# Antibody edits against an AlpA family regulator

A tryptophan on a beta strand marks this site on a bacterial AlpA family transcriptional regulator. It shares the surface with a second tryptophan, a leucine and several charged residues. The binder is an antibody Fv, numbered sequentially along each chain.

Target sequence: MKYKNTFDEEDRLLKTSDITQIIGLTQKTVHTMIVANNFPPPDWVNPDNSYKYWWKSTIYKYFNKKETLIS

Starting binder: VH: QVQLVQSGAEVKKPGSSVKVSCKASGYNFNTSYISWVRQAPGQGLEWIGGIDLKIDYPNYNAKFQGRVTITVDKSTTTAYMELSSLRSEDTAVYFCARTDPEHGPAAMDVWGQGTTVTVSS VL: DIQMTQSPSSLSASVGDRVTITCKASQSIDNQLAWYQQKPGKAPKFLIYAASYLQSGVPDRFSGSGSGTDFTLTISSLQPEDFATYFCQQAIGRPLTFGQGTKLEIK

This is the structural model for those sequences.
Amino acid sequence: MKYKNTFDEEDRLLKTSDITQIIGLTQKTVHTMIVANNFPPPDWVNPDNSYKYWWKSTIYKYFNKKETLIS
Amino acid sequence: QVQLVQSGAEVKKPGSSVKVSCKASGYNFNTSYISWVRQAPGQGLEWIGGIDLKIDYPNYNAKFQGRVTITVDKSTTTAYMELSSLRSEDTAVYFCARTDPEHGPAAMDVWGQGTTVTVSS
Amino acid sequence: DIQMTQSPSSLSASVGDRVTITCKASQSIDNQLAWYQQKPGKAPKFLIYAASYLQSGVPDRFSGSGSGTDFTLTISSLQPEDFATYFCQQAIGRPLTFGQGTKLEIK
Repeated sequence: MKYKNTFDEEDRLLKTSDITQIIGLTQKTVHTMIVANNFPPPDWVNPDNSYKYWWKSTIYKYFNKKETLIS
Repeated sequence: QVQLVQSGAEVKKPGSSVKVSCKASGYNFNTSYISWVRQAPGQGLEWIGGIDLKIDYPNYNAKFQGRVTITVDKSTTTAYMELSSLRSEDTAVYFCARTDPEHGPAAMDVWGQGTTVTVSS
Repeated sequence: DIQMTQSPSSLSASVGDRVTITCKASQSIDNQLAWYQQKPGKAPKFLIYAASYLQSGVPDRFSGSGSGTDFTLTISSLQPEDFATYFCQQAIGRPLTFGQGTKLEIK
């Protein structure tokens, strides 16, 4: 797998700005994917500010699965 | 009404394994997160691990170093936690708990009644 | 791992007192903090999520505040049923971690 989640790796809730850093996409691209329903559903929406969050593991599973289908 | 019902108390010898069940009812099991938390006598709460049923993905606390396996049976809406190579330090009450997505993925809003596991020679 | 440190470890108080319990995270957890109440022999009871939001059915004498690393749980007028152990828990990172607990005892 291109993206691994192991016992050694800390899992964390990520905002879109965090996600751009780990998967190498721009924030604009991530927002476009969300609007196009080509992004995993959020794991949580913060009630204070309506920001969407995903576990890092959710992101890695999605993009590893997508990478497998492409390759 | 949301409910988690756990299997009964266990007495085990060191070196053996224990498998605790957690039967869920009253909500959509397949979109939830189930955590396992333990509490040794007179001690605080320790997260063992959990499973995200949306993506069928378990997460474990590295302290257990591969001794724990968390599985589910979606047809019976039951989660399981198996802890192997038991030590006396594993004597504790073991809880399962659900995370309601509305409250946050790690906030445990419904708890099982607990399962006492005693490890003794 | 994100360490959660509660203060005080134990507290003696009287019915009607205002009680404040603090919880400090070793790194920022934004507002991703939950509070639990636990009585002897029982499972923890969920009180507060996202630092300040009361779970349905929790009396409004309970309140939570904080963001980042420093959080408080306040009981505005202590009732006999509030004598218990209280735990904070960070909800942003795995492994999920709890504070060591604060035992609230009757004076």

All structures and outcomes here are computed predictions, and real binding may differ. Each candidate is compared with the parent sequence, meaning the best design so far.

## Heavy P105H and light R94V

Q: What happens when both CDR3 loops change together?

A: The candidate scores below the parent sequence and is dropped. Heavy P105 lies against target L13, W44 and W55, while light R94 forms a salt bridge with target D11 and touches W55 and S57. The variant cannot be placed reliably on the target, so its contacts are unknown, and neither edit can be blamed alone.

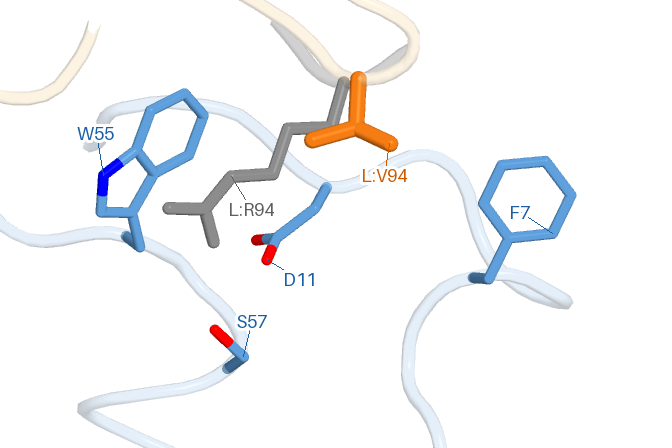
Light R94V, with the old side chain gray, the new one orange, and target F7, D11, W55 and S57 blue. Each close-up shows one of several predicted models, with close polar atoms joined by dashes; only those that persist from model to model count as bonds in the text.

## Light L96I

Q: Does moving a side-chain branch in CDR-L3 matter?

A: Predicted affinity is about the same, so leucine stays. It only grazes target W55, and isoleucine makes no lasting contact, which suggests there is little to lose.

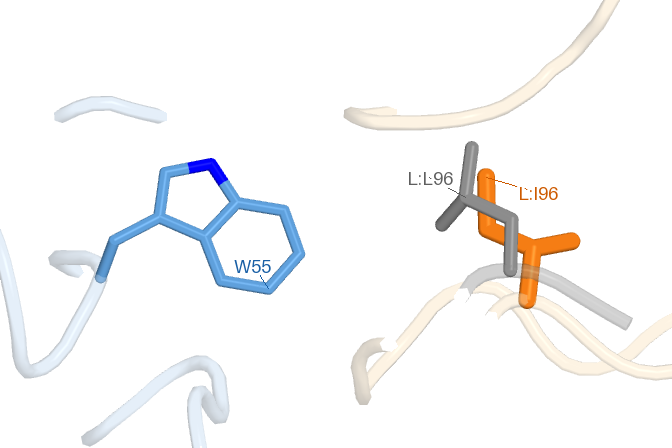
Light L96I beside target W55.

## Light Q32L

Q: How does leucine compare with glutamine in CDR-L1?

A: It is expected to enhance affinity greatly and joins the parent sequence. Glutamine rests on target W44, whereas leucine also reaches target L13 and Y53. This hydrophobic patch probably prefers hydrocarbon to a polar amide. Elsewhere, light D30 gains a salt bridge to target K15, and heavy I55 loses contact with target T58.

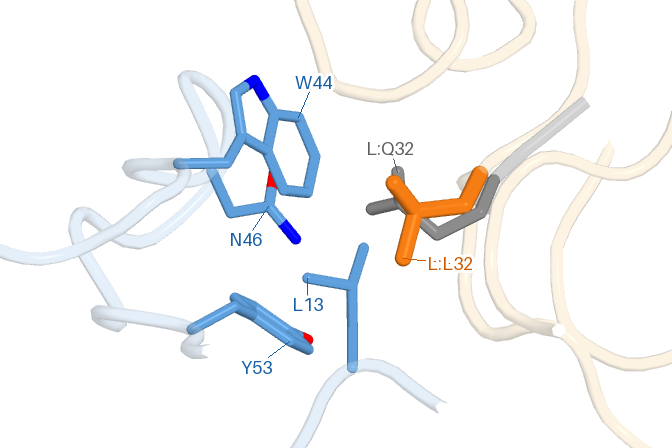
Light Q32L with target L13, W44, N46 and Y53.

## Light I92V

Q: What follows from trimming this CDR-L3 residue by a carbon?

A: The edit is expected to reduce affinity and is not kept. Both residues lean on target R12 and hydrogen-bond to target L13, backbone to backbone. However, the backbone of light S28 loses its bond to R12, so the larger isoleucine may help position that arginine.

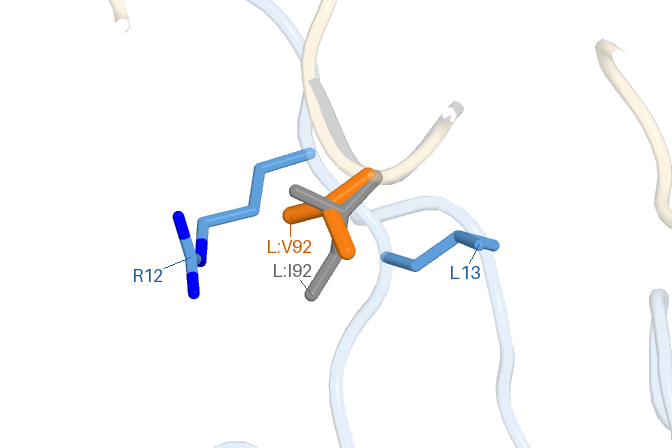
Light I92V with target R12 and L13.

## Light A91E/G93S

Q: What if two small CDR-L3 residues become more polar?

A: The pair scores above the parent sequence, and both edits carry forward. Light S93 hydrogen-bonds to the backbone of target D11, which glycine only brushes. Light E91, like alanine, hardly meets target L13 and W55. Heavy A106 gains packing against target W55, while light Q27 and S28 lose bonds to target R12. The serine hydroxyl is a plausible contributor, but neither edit is tested alone.

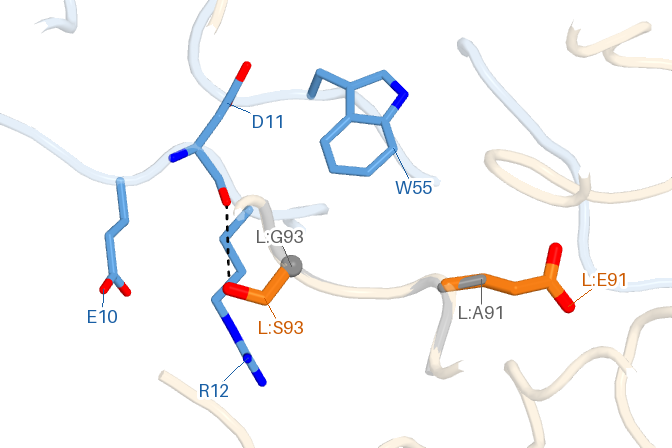
Light A91E/G93S with target E10, D11, R12 and W55.

## Heavy I55W

Q: How does a bulky ring fare against the target's helix?

A: It scores level with the parent sequence, which is retained. Isoleucine contacts target S57 and K61 and bonds to K61 through its backbone. Tryptophan keeps only the K61 packing, so its extra bulk appears to add nothing.

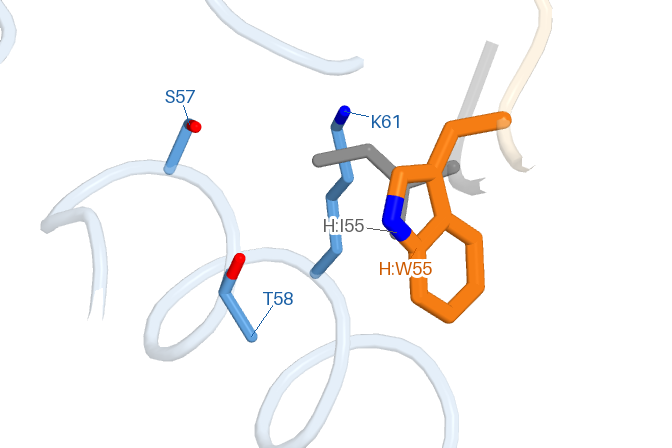
Heavy I55W with target S57, T58 and K61.

## Heavy I55W and light Y53L/R94V

Q: What if that tryptophan comes with two aliphatic light-chain replacements?

A: Together they are expected to reduce affinity, and none is kept. Light L53 still meets target P47 but lacks tyrosine's hydrogen bond to target D48. Light V94 keeps the backbone bond to target D11 but loses the salt bridge and the packing on target W55. The new heavy-chain tryptophan just skims target K61. Since it is neutral alone, the light-chain edits are the likelier cause.

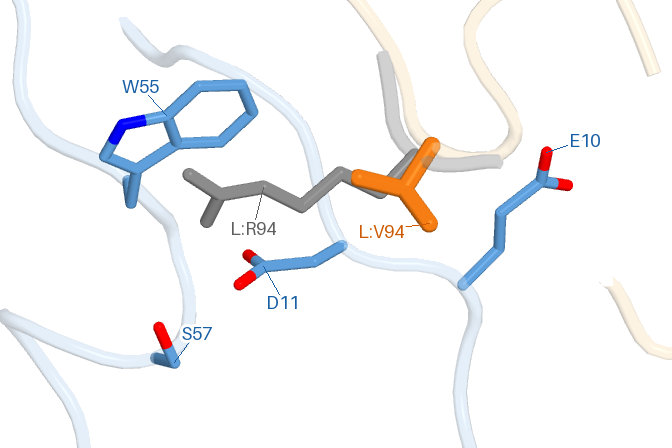
Light R94V with target E10, D11, W55 and S57.

## Light Q27M

Q: Does exchanging an amide for a thioether in CDR-L1 change anything?

A: No clear change in affinity is predicted, and glutamine stays. Its contact with target R12 is marginal in this parent sequence, and methionine finds no stable partner.

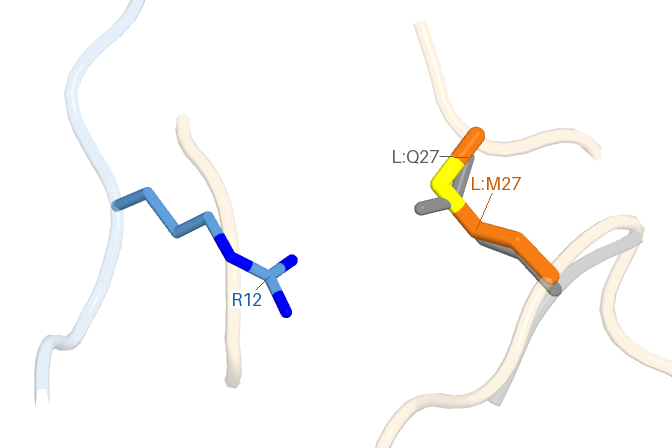
Light Q27M near target R12.

## Light N31S

Q: What does a shorter polar residue do here?

A: The candidate scores about even and is not adopted. Asparagine hydrogen-bonds to target N46 and D48, while serine holds neither. Light D30 also loses its links to target K15 and Y53. These polar contacts may be worth little because water can replace them.

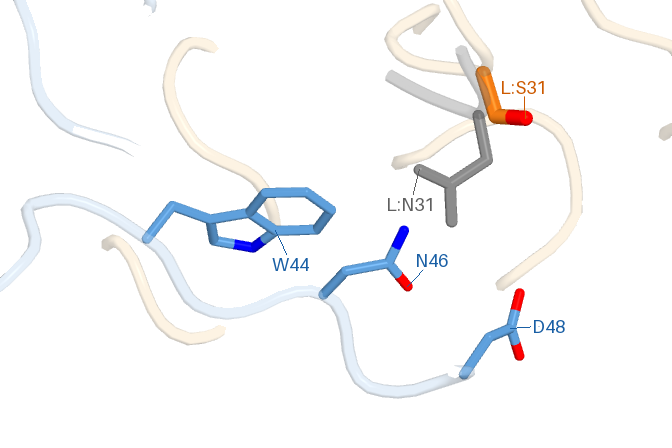
Light N31S with target W44, N46 and D48.

## Light N31S/L32F/S93R

Q: How does that serine fare alongside a new ring and a positive charge?

A: Expected affinity holds steady, leaving the parent sequence in place. Light S31 again gives up its hydrogen bonds, while light F32 covers target L13, W44 and Y53, where leucine now meets only W44. Light R93 trades the bond to target D11 for a salt bridge with E10, but sits near the positive target R12. Gains and losses may cancel.

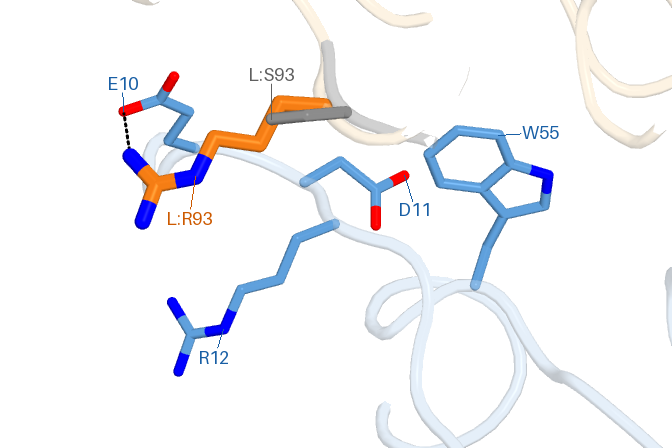
Light S93R with target E10, D11, R12 and W55.

## Light I92Y/R94N

Q: What do tyrosine and asparagine do where CDR-L3 pairs with the target's strand?

A: This pair scores below the parent sequence and is discarded. The backbone bonds to target D11 and L13 survive, but light Y92 packs against target L13 instead of R12. Light N94 lacks arginine's salt bridge to target D11 and its contact with target W55. Side chains thus seem to matter beyond the backbone pairing, though each edit's share is unknown.

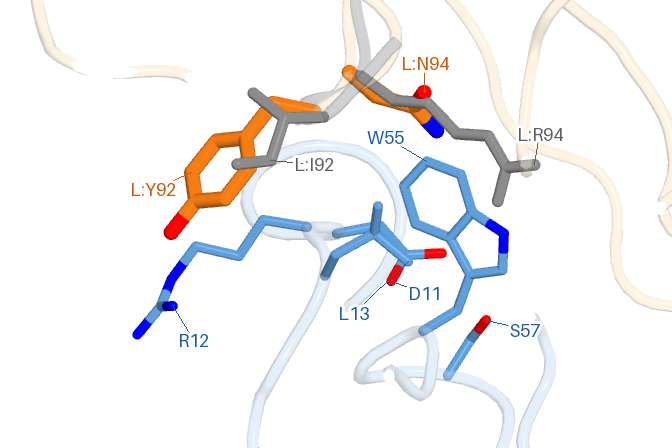
Light I92Y/R94N with target D11, R12, L13, W55 and S57.

## Light N31H

Q: How does histidine compare with asparagine at this position?

A: The two score alike, and asparagine remains. Histidine keeps the hydrogen bond to target N46 and exchanges the one to D48 for packing on W44. As with serine, the position appears tolerant.

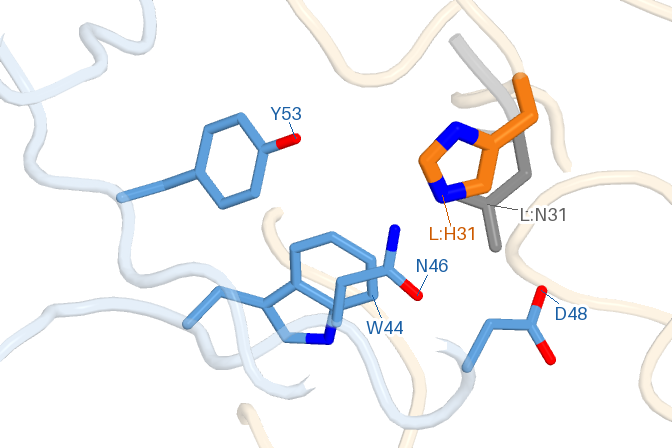
Light N31H with target W44, N46, D48 and Y53.

## Light D30S

Q: What comes of removing a negative charge from CDR-L1?

A: Predicted affinity is essentially unchanged, as is the parent sequence. Aspartate forms a salt bridge with target K15 and a hydrogen bond with target Y53, and serine makes neither. Those bonds may only just repay the cost of shedding water.

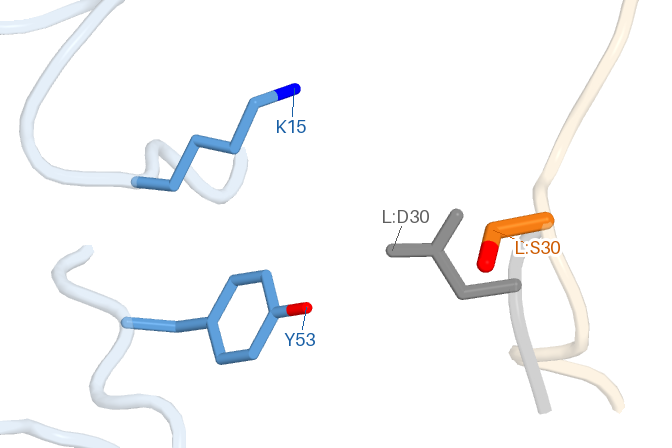
Light D30S with target K15 and Y53.

## Heavy P58I/P105A and light L32K

Q: What if two prolines are replaced and lysine enters CDR-L1?

A: The combination is expected to enhance affinity and becomes the parent sequence. Heavy P58 scarcely reaches target Y3, whereas I58 forms backbone hydrogen bonds with target N5 and F7, perhaps because it has the amide hydrogen that proline lacks. Heavy A105 preserves the packing on target L13 and W44.

Light K32 extends from target W44 to L13 and Y53 and hydrogen-bonds to that tyrosine. Its long hydrocarbon stem probably serves much as leucine does. The backbone of heavy H103 also gains a bond to target W44. No single edit can take the credit.

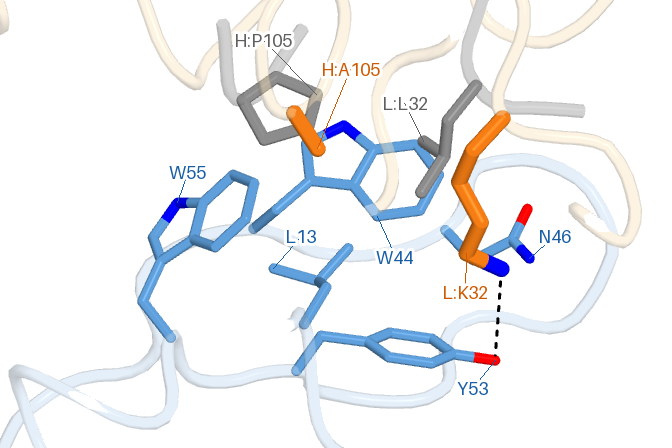
Light L32K and heavy P105A with target L13, W44, N46, Y53 and W55.

## Light E91M

Q: What happens when this CDR-L3 glutamate becomes nonpolar?

A: The candidate scores far below the parent sequence, so glutamate stays. It only brushes target L13 and W55, and the methionine variant has no dependable modelled position on the target. Direct contacts do not explain so large a drop.

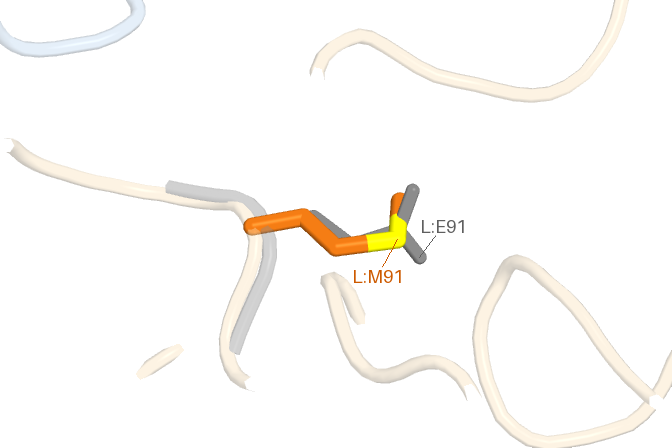
Light E91M laid onto the earlier design's pose, with no target residue close enough to draw.

## The final design

The best design carries heavy P58I/P105A and light Q32K/A91E/G93S. It scores far above the start, and its interface is predicted with confidence.

Final binder: VH: QVQLVQSGAEVKKPGSSVKVSCKASGYNFNTSYISWVRQAPGQGLEWIGGIDLKIDYINYNAKFQGRVTITVDKSTTTAYMELSSLRSEDTAVYFCARTDPEHGAAAMDVWGQGTTVTVSS VL: DIQMTQSPSSLSASVGDRVTITCKASQSIDNKLAWYQQKPGKAPKFLIYAASYLQSGVPDRFSGSGSGTDFTLTISSLQPEDFATYFCQQEISRPLTFGQGTKLEIK

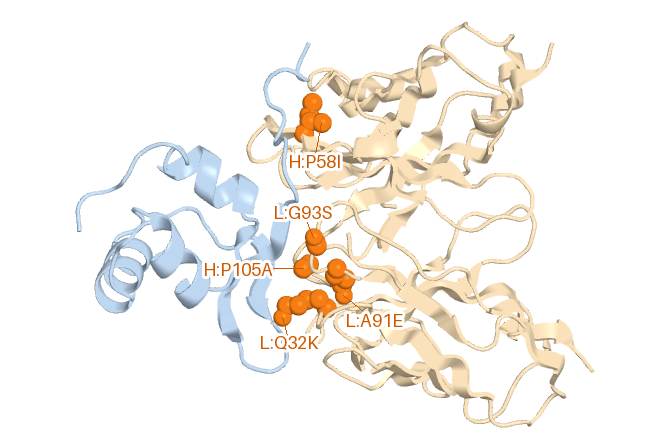
The final complex, with the target pale blue, the binder pale orange and side chains that differ from the start as orange spheres.

## What this target wants

The predictions favor covering target L13, W44 and Y53 with ample hydrocarbon from light position 32. Leucine gives the clearest gain, and phenylalanine and lysine are accommodated alongside other edits. Compact residues at heavy 105 and 106 cover target L13, W44 and W55.

They also favor backbone pairing, from light 92 and 94 to target L13 and D11, and possibly from a non-proline heavy 58 to target N5 and F7. Isoleucine is preferred at light 92, against target R12. Arginine appears to suit light 94, reaching target D11 and W55, although it is only ever replaced in combination. Light E91 and S93 are favored as a pair.

Light 27, 30, 31 and 96 and heavy 55 tolerate the single edits tried, with no predicted gain. The predictions argue against shortening light I92, giving up light R94 or placing methionine at light 91.